# Shaping a nanobody against a RelE/ParE family toxin

A phenylalanine on one of the target's strands, next to a pair of helices, is the landmark of this binding site. The target is a RelE/ParE family toxin from a type II toxin-antitoxin system, and the binder is a nanobody.

Target sequence: MGYSVRFTQYARNDLARLYDWLLQRAESGFTVVERALQAIRDGVTVLALAPLSCRKAVPADPFLRELVIGFGASGYVLLFEVESNQVVTVLAVRHQREDDYH

Starting nanobody: EVQLVESGGGLVQPGGSLTLSCAASGFSFSLLALAWYRQAPGKKRELVAGIDSGGSTDYADSVKGRFTISRDNAKNSVYLQMNSLRAEDTAVYYCAAMFDFGASDEEYNYWGQGTLVTVSS

A model of the two together, with the target as the first chain:
């Protein structure tokens, strides 16, 4: 009943780099890495249900969108495209850093 | 990075059994989807079995009823129990993993170096 969500190889590589980044800031046994990844996975359920409710990434393309996922004092952004056959393709994943707002 | 190390390969007679193990390093094993692939000489690498983060399994038709994939999240490990082995099961078997974030295009991010299984009389 909704959209099928898939990740490009580039987006999955982004997830791997984000995981490595989180590990560098955590010591052995940290649950924060799992909670961050879980927050991203929970956000994907929004894409499956209501991708067009997410903000546009650029004004000219109504099918290129961003999902902002809050996590603690920061968050993550998923760049995705809505395709014609009820498929959402995640193109990139990035950490929402302060330099994204300044 | 998630690192994957396979073990348990070896020489076995037709009709025999073998258990492959794959140990994963790192955190968040419970969020991974895992799979076993195999590649025989001169052939394309093929999916043998997969297990998602919730424990749901899927199998290639050629191994259904003979192979069983399982996972142990406490040990960060995934297993392939191979029964009723045949000569055509001879291959290098690879453990693969990716974060389970919905449907995928079947390209896994993390791969082991492989373990050789030889089935011969």
């Amino acid at each position: 009943m909704g959209y099928s969500v898939r990740f490009t190889q580039y987006a999955r590589n982004d997830l791997a780099r984000l995981y490595d980044w989180l590990l560098q800031r955590a010591e052995s046994g940290f649950t924060v890495v799992e909670r961050a990844l879980q927050a991203i996975r929970d956000g994907v359920t929004v894409l499956a249900l209501a991708p067009l409710s997410c903000r546009k990434a650029v004004p000219a393309d109504p099918f290129l969108r961003e999902l902002v996922i809050g996590f603690g004092a920061s968050g993550y952004v998923l760049l995705f495209e809505v395709e014609s056959n009820q498929v959402v393709t995640v193109l990139a994943v990035r950490h929402q850093r302060e330099d994204d707002y300044h | 990075e998630v690192q994957l190390v396979e073990s348990g390969g070896g020489l076995v007679q037709p009709g025999g059994s073998l258990t492959l193990s794959c140990a994963a390093s790192g955190f968040s094993f419970s969020l991974l989807a895992l799979a076993w692939y195999r590649q025989a000489p001169g052939k394309k690498r093929e999916l043998v079995a997969g297990i998602d983060s919730g424990g749901s399994t899927d199998y290639a038709d050629s191994v259904k009823g003979r192979f069983t994939i399982s996972r142990d999240n406490a040990k960060n490990s995934v297993y392939l129990q191979m029964n009723s082995l045949r000569a055509e099961d001879t291959a290098v078997y690879y453990c693969a993993a990716m974060f389970d974030f919905g449907a995928s295009d079947e390209e896994y991010n993390y791969w082991g170096q492989g373990t050789l299984v030889t089935v011969s009389s």

Numbering runs sequentially along each chain, with no antibody scheme. Initially, the nanobody's CDR1 loop lies against the helices, while CDR3 reaches across to that phenylalanine, F7. Each candidate makes replacements in the parent, meaning the best nanobody so far. All structures and outcomes here are computed, not measured.

Candidate 1. The F101L change in CDR3 seems to help predicted binding greatly. Phenylalanine touches target F7, L15, L37, I40 and R41, whereas leucine keeps just F7 and I40. Elsewhere, binder M98 and F99 pick up target R12, while some hydrogen bonds disappear. The smaller side chain may let the loop settle better into this largely hydrophobic patch. This becomes the parent.

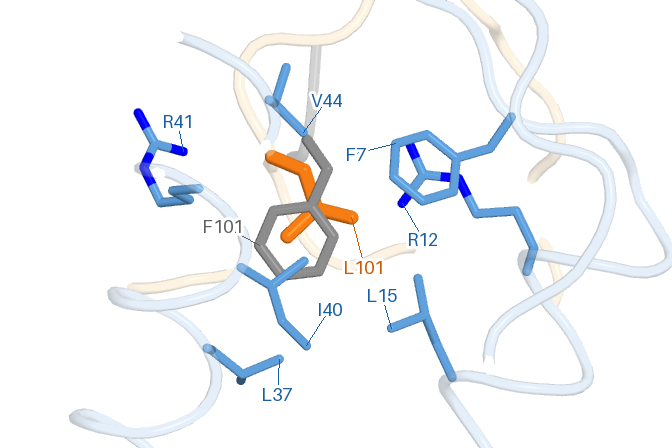
F101L, with the old side chain gray, the new one orange, and target residues including F7, L15 and I40 blue. Throughout, dashed lines are the polar contacts of just the one model drawn; only those that persist from model to model count as bonds in the text.

Candidate 2. What G26L and Y110L do, basically, is reduce predicted binding. In CDR1, L26 gains contact with target Y19, but in CDR3, L110 loses the tyrosine's hold on target A16. Either replacement could be responsible, and neither is kept.

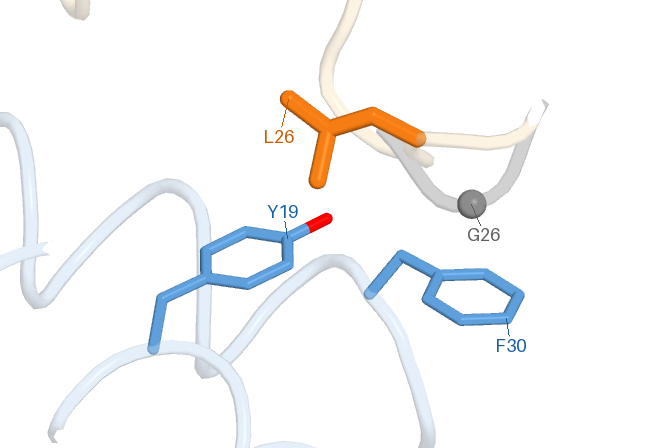
G26L beside target Y19 and F30.

Candidate 3. The variant with L31G and E107N shows a large loss in computed affinity. Glycine strips CDR1 of the side chain lying against target E34 and L37, and asparagine gives up CDR3's contact with the target loop at T8 and Q9. Thinning both patches probably explains the drop.

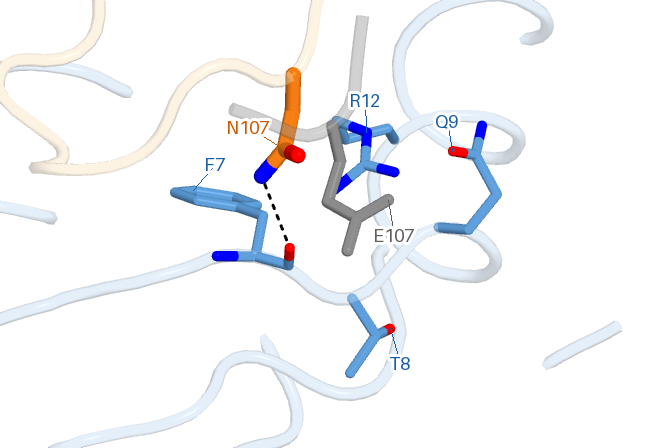
E107N near target F7, T8, Q9 and R12.

Candidate 4. With L101Q and N109Q, modelled target engagement is far below the parent's. No reliable pose emerges, so the new contacts are unknown. Putting a polar amide against target F7 and I40 may be costly, as may disturbing binder N109's hydrogen bond to the backbone of target R12.

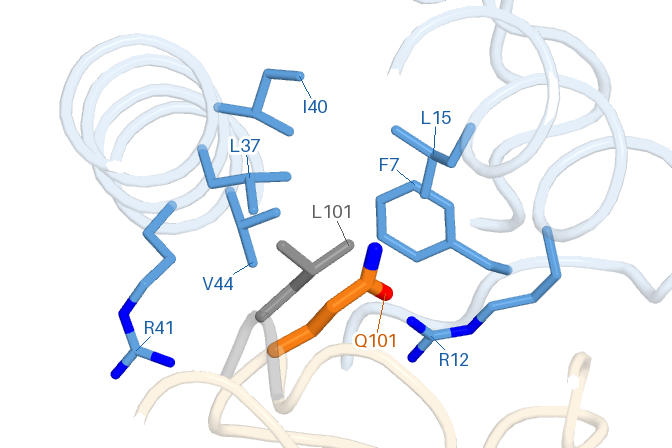
L101Q laid onto the parent's pose, among target F7, L15, L37 and I40.

Candidate 5. Try L31F with E107I, and binding rises, per the model. F31 extends the leucine's footprint along the target helix to Q38 and R41, while I107 keeps target T8 and Q9 and adds R12. Binder L101 trades target I40 for L15. Broader nonpolar packing, including against the arginines' long stems, plausibly helps. Both replacements carry forward.

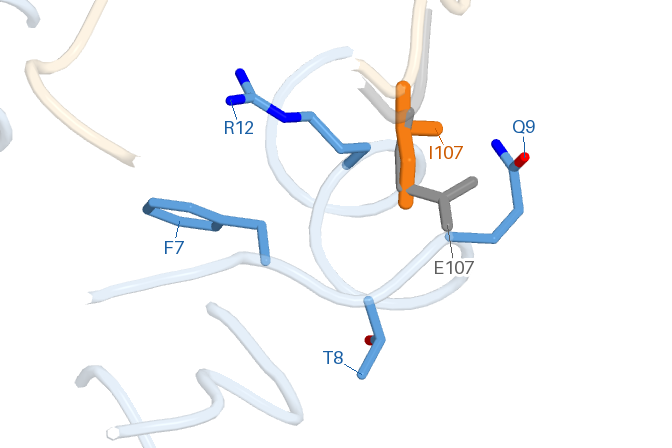
E107I alongside target F7, T8, Q9 and R12.

Candidate 6. I107N, placed in the parent, leaves predicted binding about where it was. Asparagine still meets target T8 and Q9, and swaps packing against R12 for a hydrogen bond to the F7 backbone. The position apparently accepts polar or nonpolar contacts. The parent keeps isoleucine.

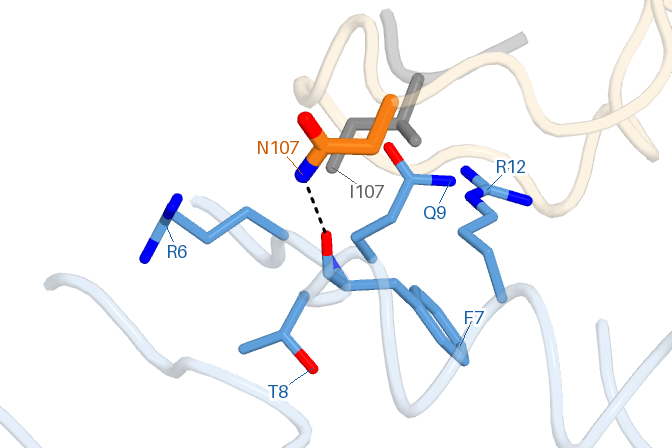
I107N with target R6 through Q9 and R12.

Candidate 7. The L101W and I107S changes seem to hurt predicted binding badly. Tryptophan adds target L37 and I40 to leucine's contacts, while serine hydrogen-bonds to target Q9 but lets go of T8 and R12. Farther off, binder V2 and G26 lose contacts with target Y19. The bulky ring may shift the nanobody's seating, though its effect is not isolated.

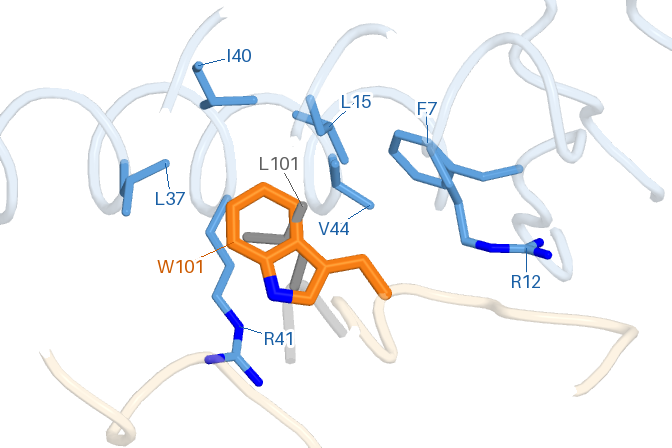
L101W among target F7, L15, L37, I40 and R41.

Candidate 8. What S104P does is weaken modelled binding. This CDR3 serine hydrogen-bonds to target S4 and pairs backbone to backbone with V5 on the target strand. Proline only grazes them, probably because it lacks an amide hydrogen and constrains the backbone.

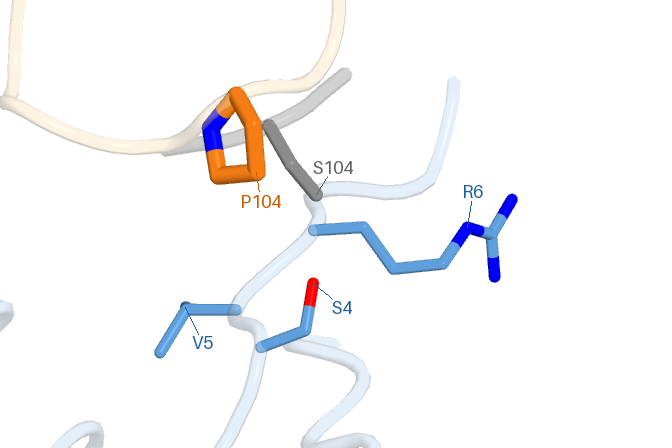
S104P next to target S4, V5 and R6.

Candidate 9. Assessed against the target, G26V with S28N gives a loss in predicted affinity. The backbone hydrogen bonds from these CDR1 positions to target Y19 disappear. N28 does hydrogen-bond to target Y19 and E34 and touches L37, but that apparently fails to compensate.

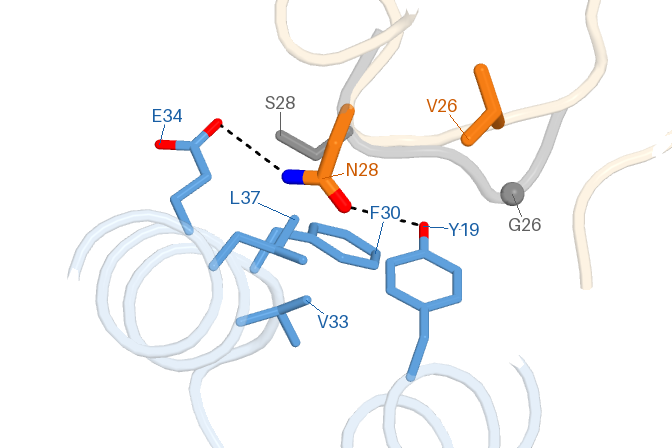
S28N and G26V near target Y19, E34 and L37.

Candidate 10. Under G26W and I107T, computed engagement is reduced relative to the parent. Tryptophan leans on target Y19, but the backbone bonds from binder positions 26 and 28 to that tyrosine vanish. Threonine bonds to the target F7 backbone, as the tolerated asparagine does, so suspicion falls more on position 26.

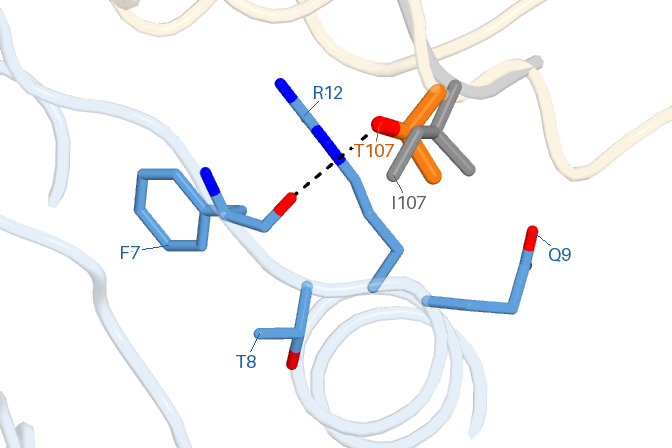
I107T beside target F7, T8, Q9 and R12.

Candidate 11. Try G26R with S28V, and modelled binding rises. Both positions keep their backbone bonds to target Y19. Valine gives up serine's hydrogen bond to target E34 and nestles against F30, V33, E34 and L37. That mostly hydrophobic helix face probably suits it, although a contribution from arginine cannot be excluded. This is the new parent.

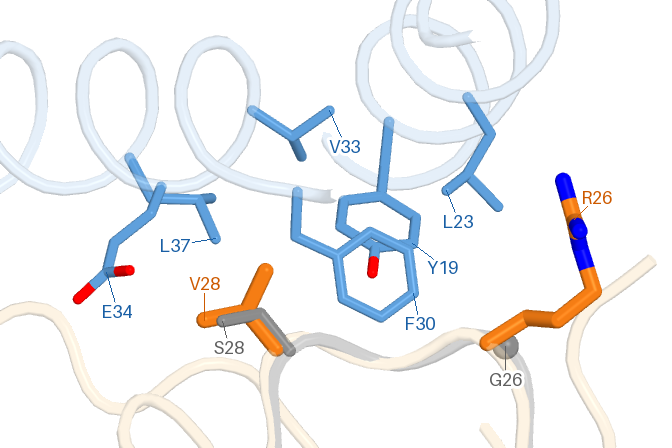
S28V and G26R with target Y19, F30, V33, E34 and L37.

Candidate 12. S104F, placed in this parent, leaves expected binding essentially unchanged. The serine's side-chain hydrogen bonds go, but the backbone pairing with target V5 survives, and the ring rests on target S4, V5, R6 and V87. New packing seems to offset the lost hydroxyl. Serine stays.

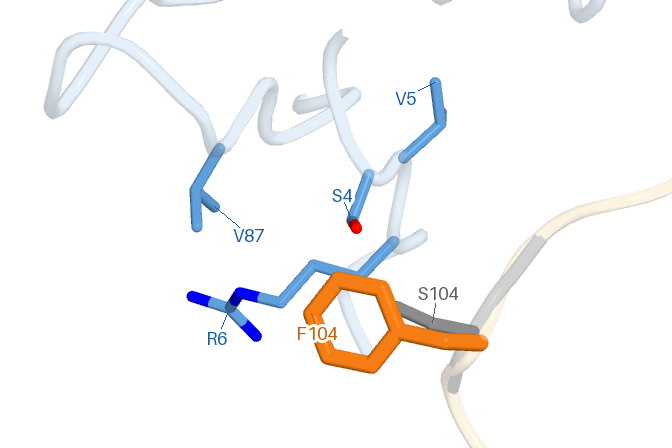
S104F against target S4, V5, R6 and V87.

Candidate 13. The V28R and G102W changes seem to hurt a great deal in the model. Arginine forms a salt bridge with target E34 but loses V33, L37 and the backbone bond to Y19. In CDR3, tryptophan lies against target R41, which binder L101 no longer touches. Lost helix packing, a crowded loop or both could be the cause.

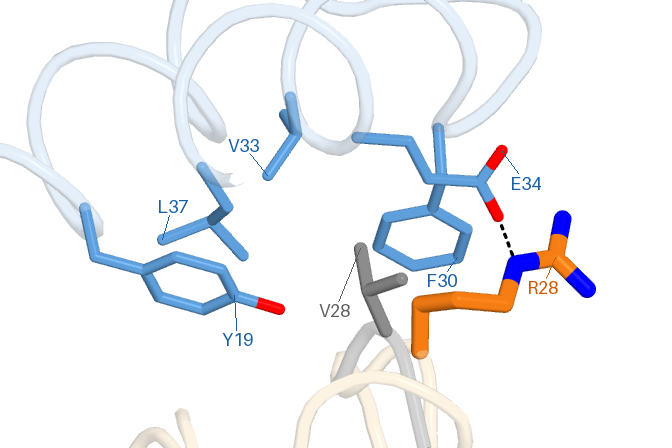
V28R facing target Y19, F30, V33, E34 and L37.

Candidate 14. What F99V and D105T do is cut predicted binding sharply. Valine retains target Y19 but loses L37 and a backbone bond to R12. Threonine forfeits aspartate's salt bridge with target R12, its bond to the F7 backbone and its packing along the strand. CDR3 thus loosens on helices and strand together.

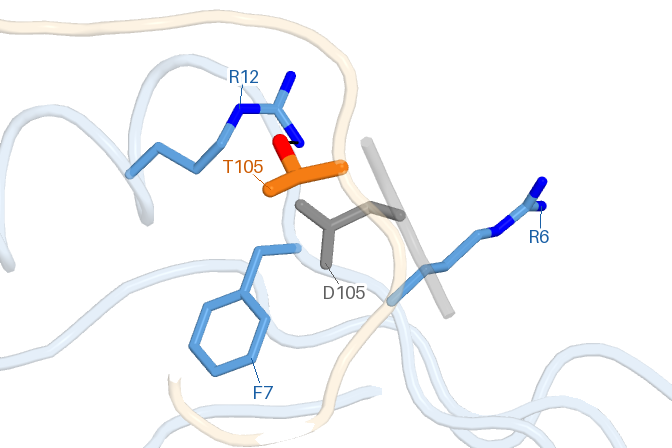
D105T near target R6, F7 and R12.

Candidate 15. The variant with S104A and D105S shows a loss in computed affinity. Alanine preserves only the backbone pairing with target V5, while S105 loses the links to target F7 and R12. Since position 104 can manage without its hydroxyl in candidate 12, the missing aspartate is the likelier cause.

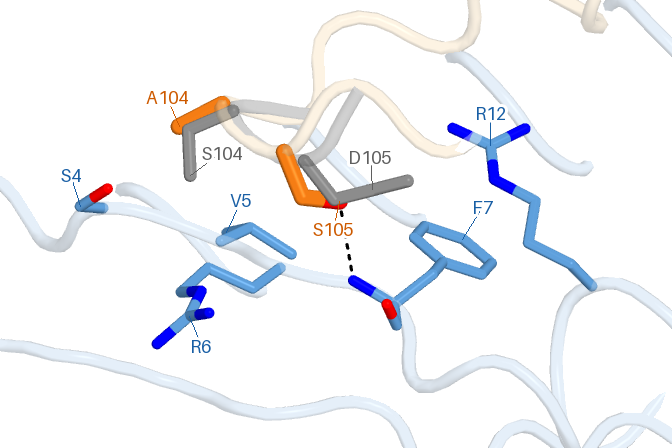
D105S and S104A along target S4 through F7, with R12.

Candidate 16. With F31E and A103Y, predicted engagement falls far below the parent's. Glutamate gains a salt bridge to target R41, but sheds packing and sits near the like charge of target E34. Tyrosine reaches beyond target F7 to R12 and L15, while its CDR3 neighbours F99, S104 and D105 lose hydrogen bonds. Repulsion and crowding may both contribute.

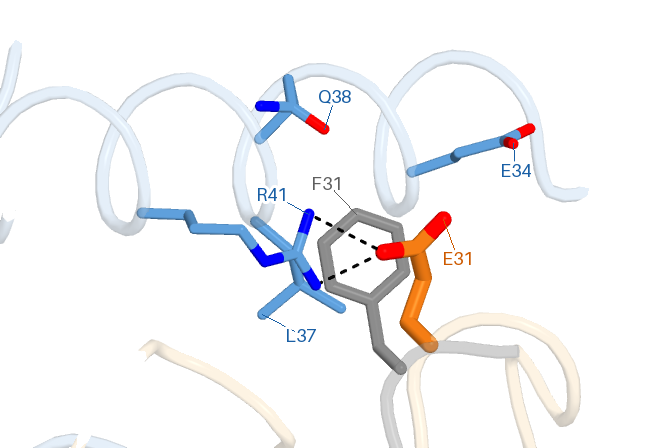
F31E beside target E34, L37, Q38 and R41.

Candidate 17. Try R26Y with D105E, and binding drops, per the model. Tyrosine keeps the backbone bond to target Y19, and glutamate reproduces aspartate's contacts with target R6, F7 and R12. The contacts do not explain this result.

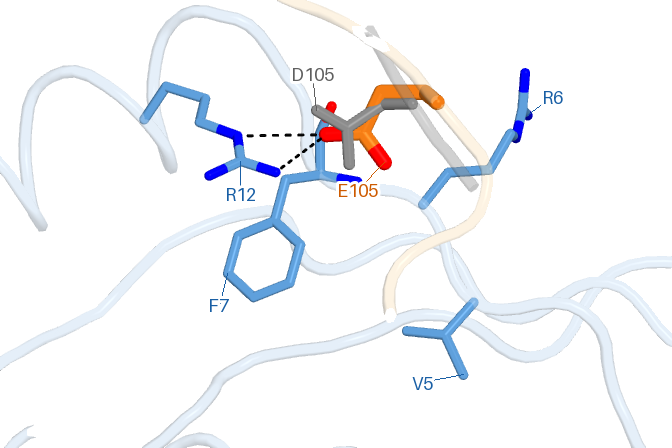
D105E with target V5, R6, F7 and R12.

Candidate 18. V28I and Y110I, placed in the parent, shift predicted binding unfavorably. I28 meets the same target helix residues as valine, whereas I110 loses steady contact with target A16. That points tentatively to position 110.

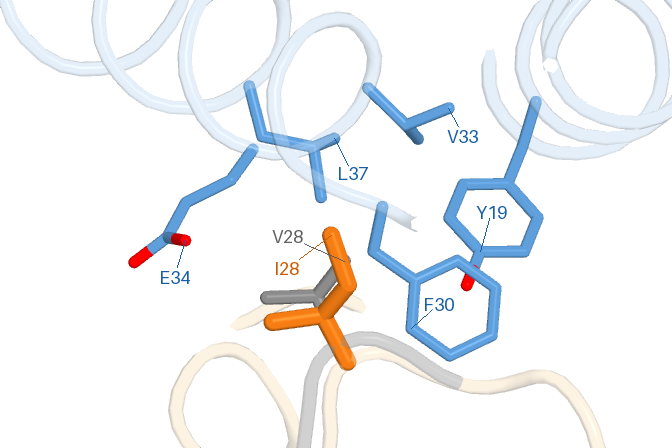
V28I against target Y19, F30, V33, E34 and L37.

Candidate 19. The Y110Q change seems to hurt modelled binding. Tyrosine covers target A16, a small hydrophobic spot on a helix, which glutamine merely brushes. As a lone replacement, it supports the idea that losing this ring also costs candidates 2 and 18.

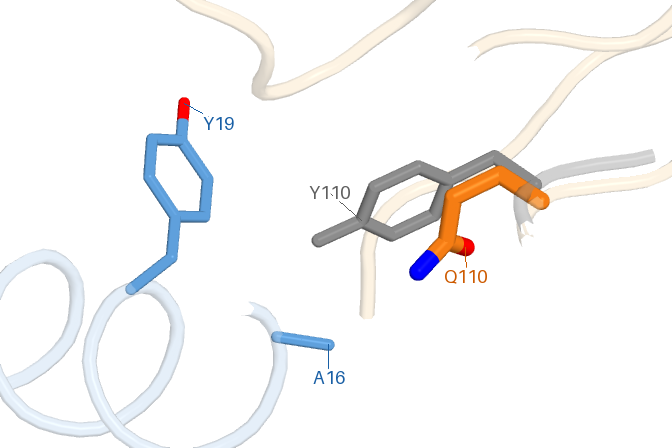
Y110Q near target A16 and Y19.

The best design overall is candidate 11, which carries G26R, S28V, L31F, F101L and E107I. It is predicted to bind far better than the start, with a confidently modelled interface.

Final nanobody: EVQLVESGGGLVQPGGSLTLSCAASRFVFSFLALAWYRQAPGKKRELVAGIDSGGSTDYADSVKGRFTISRDNAKNSVYLQMNSLRAEDTAVYYCAAMFDLGASDEIYNYWGQGTLVTVSS

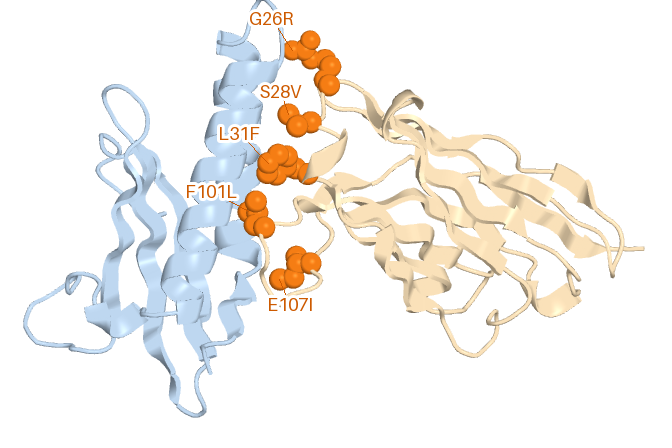
The whole final complex, with the target pale blue, the binder pale orange and side chains that differ from the start as orange spheres.

So what does this target want? In the binder's CDR1, the predictions favor a compact hydrophobe such as valine at 28 and phenylalanine at 31, together covering the target helix from F30 to R41. They also favor keeping the backbone bonds from positions 26 and 28 to target Y19, with arginine at 26. These preferences all come from paired replacements, so individual credit is uncertain.

In CDR3, the clearest preferences are leucine over phenylalanine at 101, a backbone at 104 that can pair with target V5, and tyrosine at 110 over target A16. Paired replacements also support keeping binder F99 across target Y19 and L37, and binder D105 against target F7 and R12. There is some freedom at 104, which takes serine or phenylalanine, and at 107, which takes isoleucine or asparagine.

The predictions argue against proline at binder position 104 and, less directly, against bulky rings at 101 through 103, glutamine at 101, arginine or asparagine at 28, and glycine or glutamate at 31. A side chain that touches more of this target, or adds a salt bridge, does not necessarily improve predicted binding, so check what the neighbouring residues lose in exchange.